# An antibody interface with a DUF551 protein

The target was a DUF551 domain-containing protein from Enterobacterales, possibly one domain of a longer chain. Its site spanned several strands and loops, mixing hydrophobic and polar side chains.

Target sequence: MNWTSVKFKMPETTKMISWFIVNTAKGVGVTTYSPLDGFSTTVFIDNSEYHGVEVTHWIPIPPPPAE

Starting antibody Fv: VH: EVQLVESGGGLVQPGGSLRLSCAASGFTFSSYKMNWVRQAPGKGLEWVGEIGTKLNDETTHYAESVKGRFTISRDDSKNSLYLQMNSLKTEDTAVYYCARPPTPLEILLGLAKYLNPWGQGTTVTVSS VL: DIVMTQTPLSLSVTPGQPASISCKSSQSLLLFQFFNYLNWVLQKPGQSPQRLIYEASNRFSGVPDRFSGSGSGTDFTLKISRVEAEDVGVYYCMQERSGPTFGQGTKLEIK

Predicted structure:
């Protein structure tokens, strides 16, 4: 599992909205990315949402484990 | 195996105090917001309150019915959640449960199927 | 506080027949146009509550596929395609968006 810095590259996707695991100053959470607007600054960490939060690194959501 | 085990319930007179504990195991306790929920005899489930992680400054929120009387705390080094109940009323008679909801990350990863932590409960009886 | 309203409050069903329970919230439970913070919980007679459905439609592990959840925003439904004797108990919807709150409960009985 490898973090990608936003300074290195942004996600490459054609989807209007995609979910990513993200690293922030508030901790590790999830948020959306779009090619038009970049990462949302609203990030969900545990059961709480945080606003005005800048993403520093990202990981794609892995597929669920096989049963 | 994820487990939550409540303890500390008992019989107490109105106006008295009692402290409940919840021992957590099988997950990284310090990473999760925790809740207390109760059920009075013959009644539905009622949320009592919550406490956040250290990242959230362990911020607490309480149901209006218990504000000012109950205090939630946690000790991450002991994997333990606490409910201090003061100025107890007969209406506080209930089975008390600790609980942890699945997080958005757990939902997105498809991992919630093993993450259903809901304790067995501890009984508090407030009567004269 | 988000108020959760369940209907019906009591339901009597012939074994093998479907059952449906409605839950409405006073505020939208939809976040990021994706997450519905609505859960269903079952309390069987004499037992602790157990979670059935998270995020409106996803079953917890061990929950039979005859249970299904649907809905978004403020209107949610739990359906049981074929009620069995083991399904008796009280069903609660619960929101977890802001200060978790519960519906009043729906008692399911076999007639």
């Amino acid at each position: 599992m490898n973090w990608t810095s936003v300074k290195f590259k942004m996600p490459e996707t054609t989807k209007m909205i995609s979910w990513f695991i993200v690293n922030t100053a508030k901790g590790v959470g999830v948020t959306t990315y779009s090619p038009l607007d970049g990462f949302s600054t609203t990030v969900f960490i545990d059961n709480s949402e945080y606003h005005g939060v800048e993403v520093t690194h990202w990981i794609p959501i892995p597929p669920p484990p096989a049963e | 195996e994820v487990q939550l085990v409540e303890s500390g319930g008992g019989l107490v007179q109105p106006g008295g105090s009692l402290r409940l504990s919840c021992a957590a195991s099988g997950f990284t306790f310090s990473s999760y917001k925790m809740n207390w929920v109760r059920q009075a005899p013959g009644k539905g489930l009622e949320w009592v309150g919550e406490i956040g992680t250290k990242l959230n400054d362990e911020t607490t929120h309480y149901a209006e019915s218990v504000k000012g009387r109950f205090t939630i705390s946690r000790d991450d080094s002991k994997n333990s959640l606490y409910l201090q109940m003061n100025s107890l009323k007969t209406e506080d008679t209930a089975v008390y449960y600790c609980a942890r909801p699945p997080t958005p990350l757990e939902i997105l990863l498809g991992l919630a199927k093993y993450l259903n932590p809901w304790g067995q409960g501890t009984t508090v009886t407030v009567s004269s | 506080d988000i108020v959760m309203t369940q209907t019906p409050l009591s339901l009597s069903v012939t074994p093998g027949q479907p059952a449906s329970i409605s839950c409405k919230s006073s505020q939208s439970l939809l976040l990021f146009q994706f997450f519905n913070y609505l859960n269903w919980v079952l309390q069987k007679p004499g037992q602790s509550p157990q979670r059935l459905i998270y995020e409106a439609s996803n079953r917890f592990s061990g929950v039979p596929d005859r249970f299904s959840g649907s809905g978004s925003g403020t209107d949610f439904t739990l359906k049981i395609s074929r009620v069995e004797a083991e399904d008796v108990g009280v069903y609660y919807c619960m929101q977890e968006r802001s200060g978790p709150t519960f519906g009043q409960g729906t008692k399911l009985e076999i007639k």

Residues are numbered sequentially along each chain, not by an antibody scheme. All structures were computer models, and effects on binding were predicted by scoring them, not measured.

At the start, heavy-chain Pro104, Leu105 and Leu108 of CDR-H3 together covered target Trp19, Ile21, Val30, Phe44 and Ile61. Light-chain Leu31, Phe32, Phe34 and Phe35 of CDR-L1 gathered around target Trp19 and Phe44. Each design was built on the best design so far and compared with it.

## CDR-H3 and its light-chain neighbours

The first design combined heavy-chain Pro101→Glu and Tyr114→Glu with light-chain Phe35→Asn, and was far inferior by the score. The original residues had, respectively, grazed target Asn47, grazed Glu67 and rested against Trp19. The variant could not be placed reliably, so lost packing and repulsion from target Glu67 are only possible explanations.

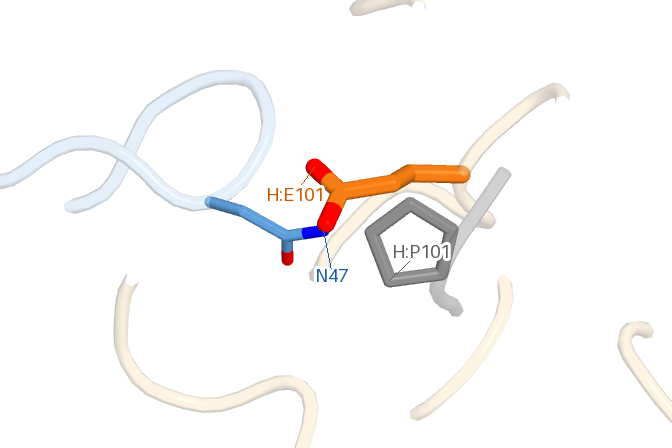
Heavy-chain Pro101→Glu beside target Asn47, with the old side chain gray, the new one orange and the target blue. Throughout, dashed lines are the polar contacts of just the one model drawn; the text goes by what most predictions agree on, which may be fewer bonds.

Heavy-chain Leu105→Tyr, made alone, was predicted to weaken binding greatly. The leucine had nestled against target Ile21 and Val30, whereas the tyrosine variant had no dependable pose. This aliphatic patch may have had little room for a rigid ring with a polar tip.

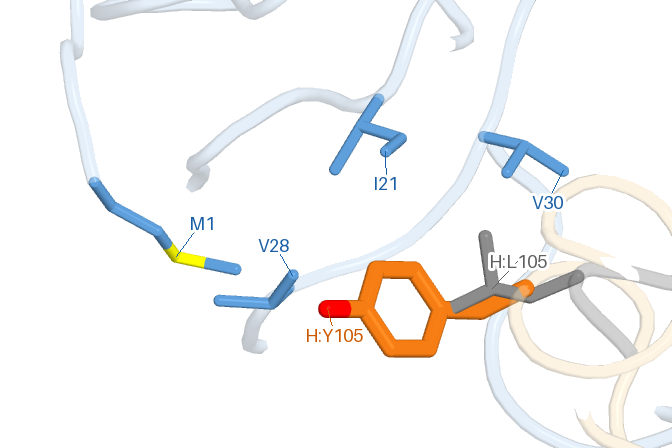
Heavy-chain Leu105→Tyr with target Ile21, Val28 and Val30.

Heavy-chain Thr103→Ser was superior by the score and was kept. Threonine had contacted target Asp46, and serine reached Asn47 as well. Heavy-chain Ser31 and Tyr32 also settled against target Asp46, the former adding a hydrogen bond. Removing a methyl group while keeping the hydroxyl probably let this polar target loop sit closer.

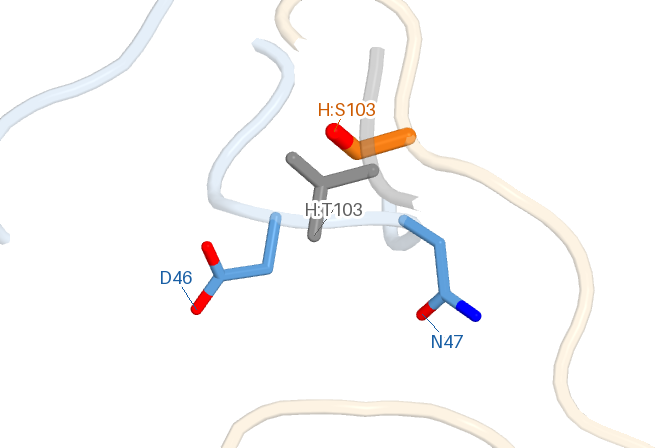
Heavy-chain Thr103→Ser with target Asp46 and Asn47.

Heavy-chain Pro102→Leu with light-chain Phe32→Leu and Phe60→Ala was predicted to strengthen binding, and all three were carried forward. Light-chain Leu32 retained contact with target Trp19, Thr32 and Phe44, though not Thr42 in this model. Heavy-chain residue 102 still only brushed target Asn47, and light-chain residue 60 had no consistent partner before or after.

Elsewhere, heavy-chain Pro104 reached target Trp19, and light-chain Arg97 formed a salt bridge with target Glu49. Heavy-chain Leu105 left target Ile21, and heavy-chain Lys113 lost its salt bridge to target Glu67. No single substitution could be credited.

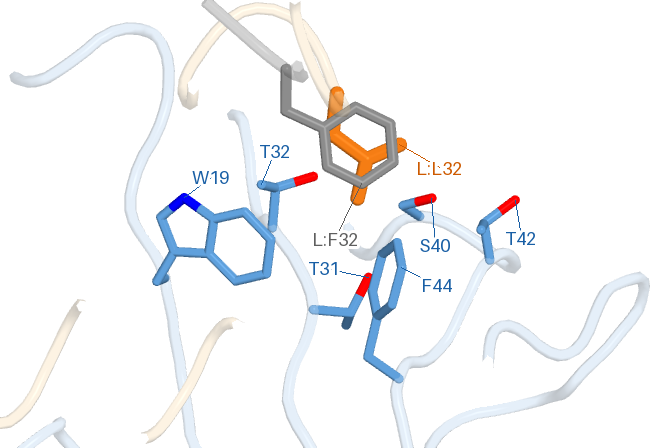
Light-chain Phe32→Leu among target Trp19, Thr32, Thr42 and Phe44.

Pairing heavy-chain Leu109→Ile with light-chain Leu31→Ile gave a superior score and became the best design so far. The isoleucines kept the same partners, target Pro62 and Phe44 respectively. The heavy-chain contacts with target Ile21 and Glu67 returned, and light-chain Phe34 gained target Ile17, while the salt bridge to target Glu49 disappeared. Branching nearer the backbone may have adjusted how the loops sat.

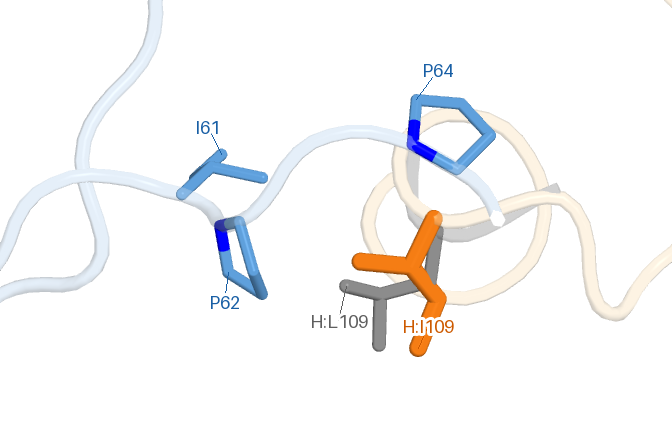
Heavy-chain Leu109→Ile near target Ile61, Pro62 and Pro64.

## Around target Asn47 and Trp19

Heavy-chain Lys33→Thr, Arg100→His and Pro101→Tyr together were far inferior by the score. Heavy-chain Lys33 and Pro101 had both made backbone hydrogen bonds with target Asn47. The threonine bonded to target Ser48 instead, and the tyrosine merely skimmed Asn47. The histidine lost the arginine's faint contact there, and the salt bridge to target Glu67 also went. A looser hold on target Asn47 was a plausible cause.

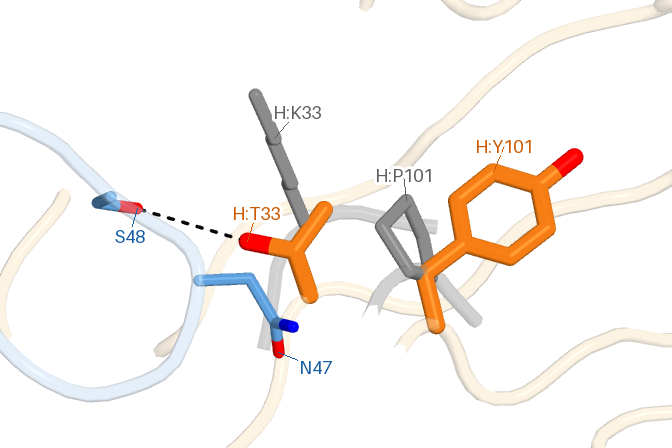
Heavy-chain Lys33→Thr and Pro101→Tyr with target Asn47 and Ser48.

For heavy-chain Tyr32→Val plus Leu108→Gly, the prediction was much weaker binding. The tyrosine had lain against target Asp46 and Asn47, and the leucine against target Trp19 and Ile61. Their smaller replacements hardly reached these partners, and neighbouring contacts fell away too. Glycine may also have made CDR-H3 more flexible.

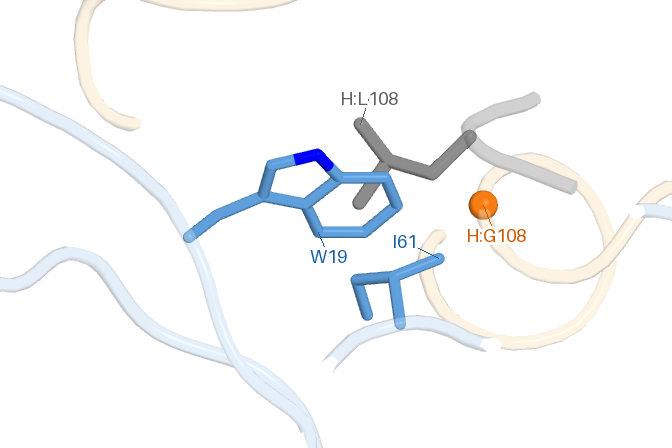
Heavy-chain Leu108→Gly with target Trp19 and Ile61.

Heavy-chain Asn56→Ile, Pro101→Leu and Leu108→Val produced a far inferior score. The first removed a marginal contact with target Tyr50, and the second a backbone hydrogen bond to target Asn47. The shorter valine kept target Trp19 but lost Ile61, which heavy-chain Ile109 picked up. Hydrogen bonds to target Asp46 and Tyr50 also vanished, suggesting a wider disturbance of the polar contacts.

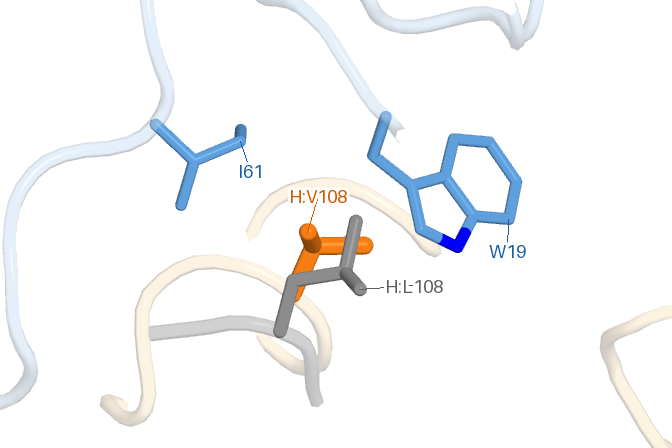
Heavy-chain Leu108→Val with target Trp19 and Ile61.

Combining heavy-chain Lys33→Ala, Thr53→Tyr and Pro101→Tyr with light-chain Phe35→Ile was predicted to weaken binding sharply. The original heavy-chain residues had hydrogen-bonded to target Asn47 and Tyr50, while the phenylalanine had leaned on target Trp19. No trustworthy pose emerged, leaving the new contacts unknown.

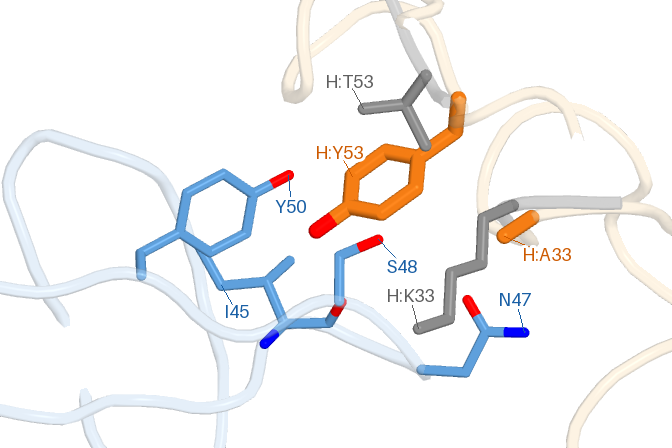
Heavy-chain Thr53→Tyr and Lys33→Ala, laid onto the earlier design's pose, near target Asn47, Ser48 and Tyr50.

## CDR-L1 and CDR-H3 on the target's strands

Heavy-chain Pro104→Ala with light-chain Ile31→Asp and Arg97→Phe was far inferior by the score. Alanine kept the proline's contact with target Phe44 but lost Trp19. Aspartate, like the isoleucine before it, touched target Phe44, but brought a negative charge close to target Glu49. Phenylalanine removed a positive charge that had grazed the same glutamate. Reduced packing and repulsion may both have contributed.

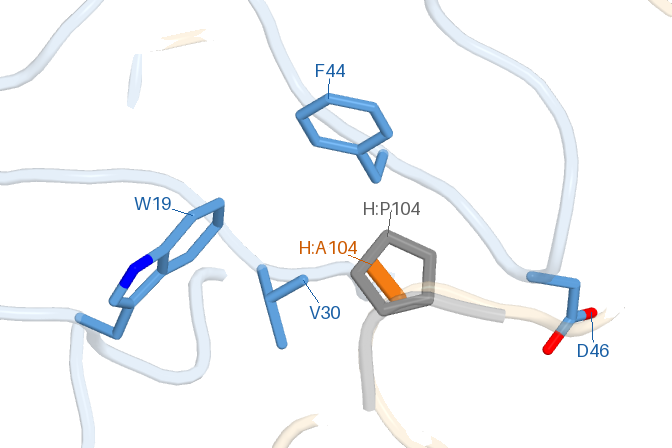
Heavy-chain Pro104→Ala among target Trp19, Val30 and Phe44.

Heavy-chain Asn56→Asp with light-chain Phe34→Glu, Phe35→Leu and Pro100→Leu was predicted to strengthen binding, and all four were retained. Light-chain Glu34 still lay against target Ile17 and Trp19, as glutamate's methylene groups allow, and light-chain Leu35 stayed on that tryptophan. Heavy-chain Asp56 remained at the fringe of target Tyr50, while light-chain residue 100 still lacked a consistent contact.

Heavy-chain Pro104 gained target Val30 and light-chain Arg97 regained its salt bridge, while heavy-chain Ile109 eased off target Pro62. These contacts did not reveal which substitution helped.

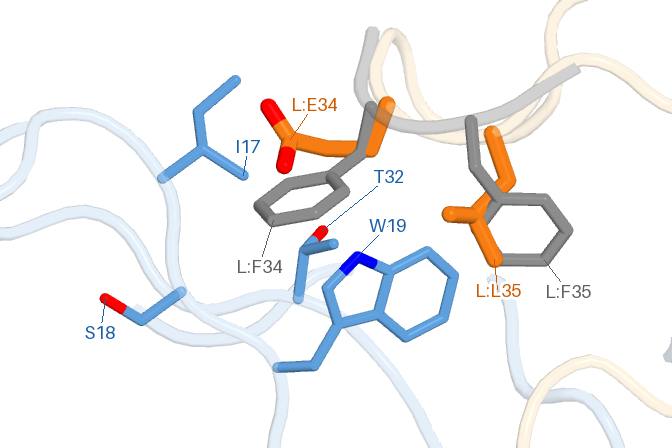
Light-chain Phe34→Glu and Phe35→Leu beside target Ile17 and Trp19.

Heavy-chain Ile109→Thr with light-chain Leu32→Ile and Gln33→Leu was inferior by the score. Heavy-chain residue 109 stayed peripheral. Light-chain Leu32 had by now spanned target Trp19, Thr32, Thr42 and Phe44, but isoleucine kept only the two aromatics, and light-chain residue 33 lost target Ile17. Hydrogen bonds elsewhere were both gained and lost, so thinner CDR-L1 packing was just one candidate cause.

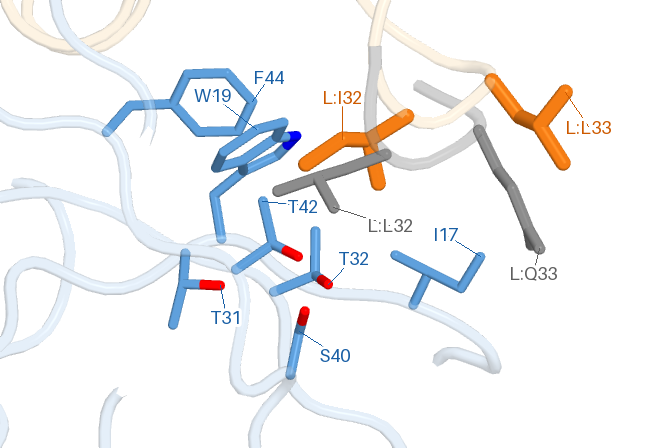
Light-chain Leu32→Ile and Gln33→Leu with target Ile17, Trp19, Thr32, Thr42 and Phe44.

With heavy-chain Leu105→Ile and light-chain Leu35→Asp, Tyr37→Arg and Arg97→Phe, predicted binding weakened greatly. The heavy-chain leucine had covered target Val30 and Ile61. The light-chain residues had, in order, rested on target Trp19, brushed Phe44 and formed the salt bridge with Glu49. The variant's placement was uncertain, though new charges beside aromatic surfaces and the lost charge pair may have been costly.

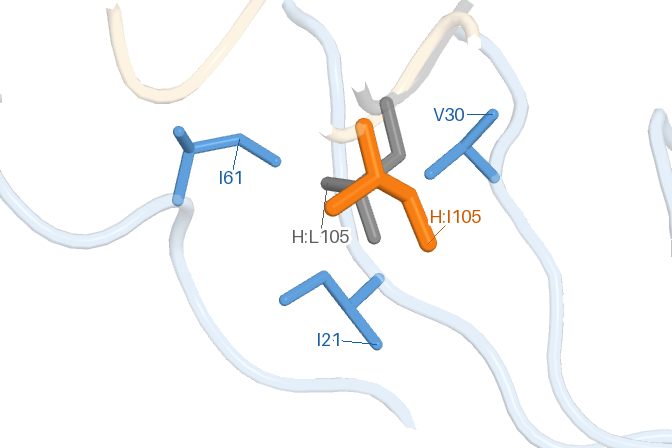
Heavy-chain Leu105→Ile with target Ile21, Val30 and Ile61.

## CDR-H1 and CDR-H3 along the target's loops

Heavy-chain Lys33→Ile left the score essentially unchanged and was not adopted. Packing shifted from target Asn47 to Ser48, but the backbone hydrogen bond to Asn47 survived. The lysine's charge therefore appeared dispensable.

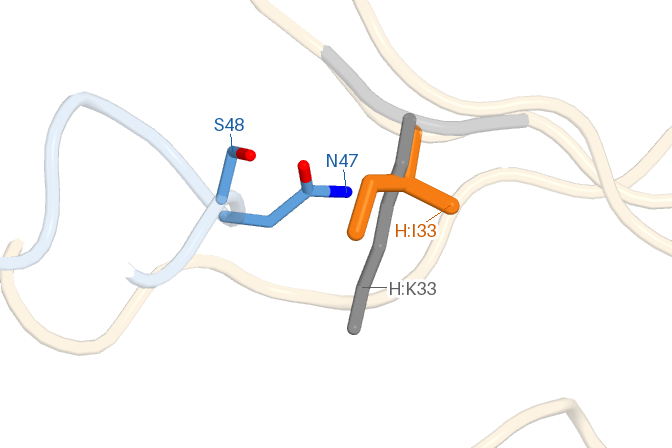
Heavy-chain Lys33→Ile with target Asn47 and Ser48.

Heavy-chain Gly110→Ala made no appreciable difference to predicted binding, so glycine stayed. The added methyl turned a glancing contact with target Pro64 into packing, perhaps offset by heavy-chain Leu108 losing target Ile61.

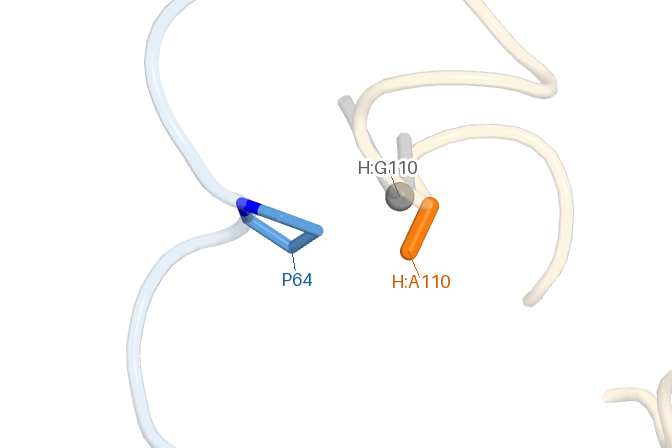
Heavy-chain Gly110→Ala beside target Pro64.

Heavy-chain Leu102→Gly, Ser103→Thr and Leu108→Asn with light-chain Leu32→Ile proved far inferior by the score. All four positions kept their partners, so their own contacts explained little. Elsewhere, hydrogen bonds from heavy-chain Ser31 and Thr53 were lost, as was heavy-chain Pro104's contact with target Val30, although heavy-chain Asp56 gained a bond to target Tyr50. Restoring the threonine and placing a polar amide against target Trp19 and Ile61 were plausible liabilities.

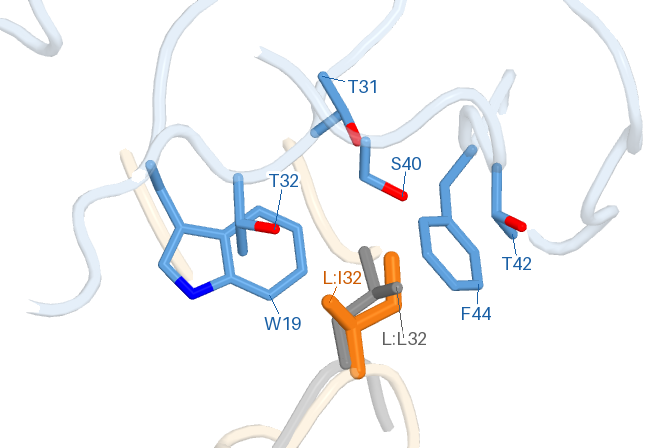
Light-chain Leu32→Ile among target Trp19, Thr32, Thr42 and Phe44.

## The whole interface

The best design overall carried heavy-chain Asn56→Asp, Pro102→Leu, Thr103→Ser and Leu109→Ile, with light-chain Leu31→Ile, Phe32→Leu, Phe34→Glu, Phe35→Leu, Phe60→Ala and Pro100→Leu. It was far superior to the start by the score, and its interface was modelled with confidence.

Final sequence: VH: EVQLVESGGGLVQPGGSLRLSCAASGFTFSSYKMNWVRQAPGKGLEWVGEIGTKLDDETTHYAESVKGRFTISRDDSKNSLYLQMNSLKTEDTAVYYCARPLSPLEILIGLAKYLNPWGQGTTVTVSS VL: DIVMTQTPLSLSVTPGQPASISCKSSQSLLILQELNYLNWVLQKPGQSPQRLIYEASNRASGVPDRFSGSGSGTDFTLKISRVEAEDVGVYYCMQERSGLTFGQGTKLEIK

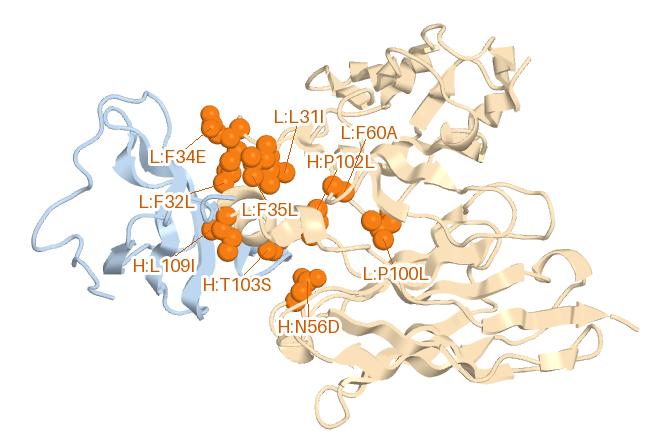
The final complex, with the target pale blue, the antibody pale orange and side chains that differ from the start as orange spheres.

The predictions favored compact hydrophobic side chains over target Trp19, Val30, Phe44 and Ile61, supplied by heavy-chain Pro104, Leu105 and Leu108 and light-chain Ile31, Leu32 and Leu35. Aromatic rings were not required at light-chain positions 32, 34 or 35.

At target Asp46 and Asn47, they favored a small serine at heavy-chain position 103, a hydrogen bond from heavy-chain Ser31, and backbone hydrogen bonds involving heavy-chain Pro101 and position 33, where lysine or isoleucine served. Heavy-chain Thr53 offered target Tyr50 a hydrogen bond, and light-chain Arg97 complemented target Glu49.

The predictions argued most directly against tyrosine at heavy-chain position 105. On the less certain evidence of combined substitutions, they also disfavored replacing heavy-chain Pro101, making heavy-chain Leu108 smaller or polar, putting isoleucine at light-chain position 32, and placing aspartate at light-chain position 31 or 35 while removing light-chain Arg97.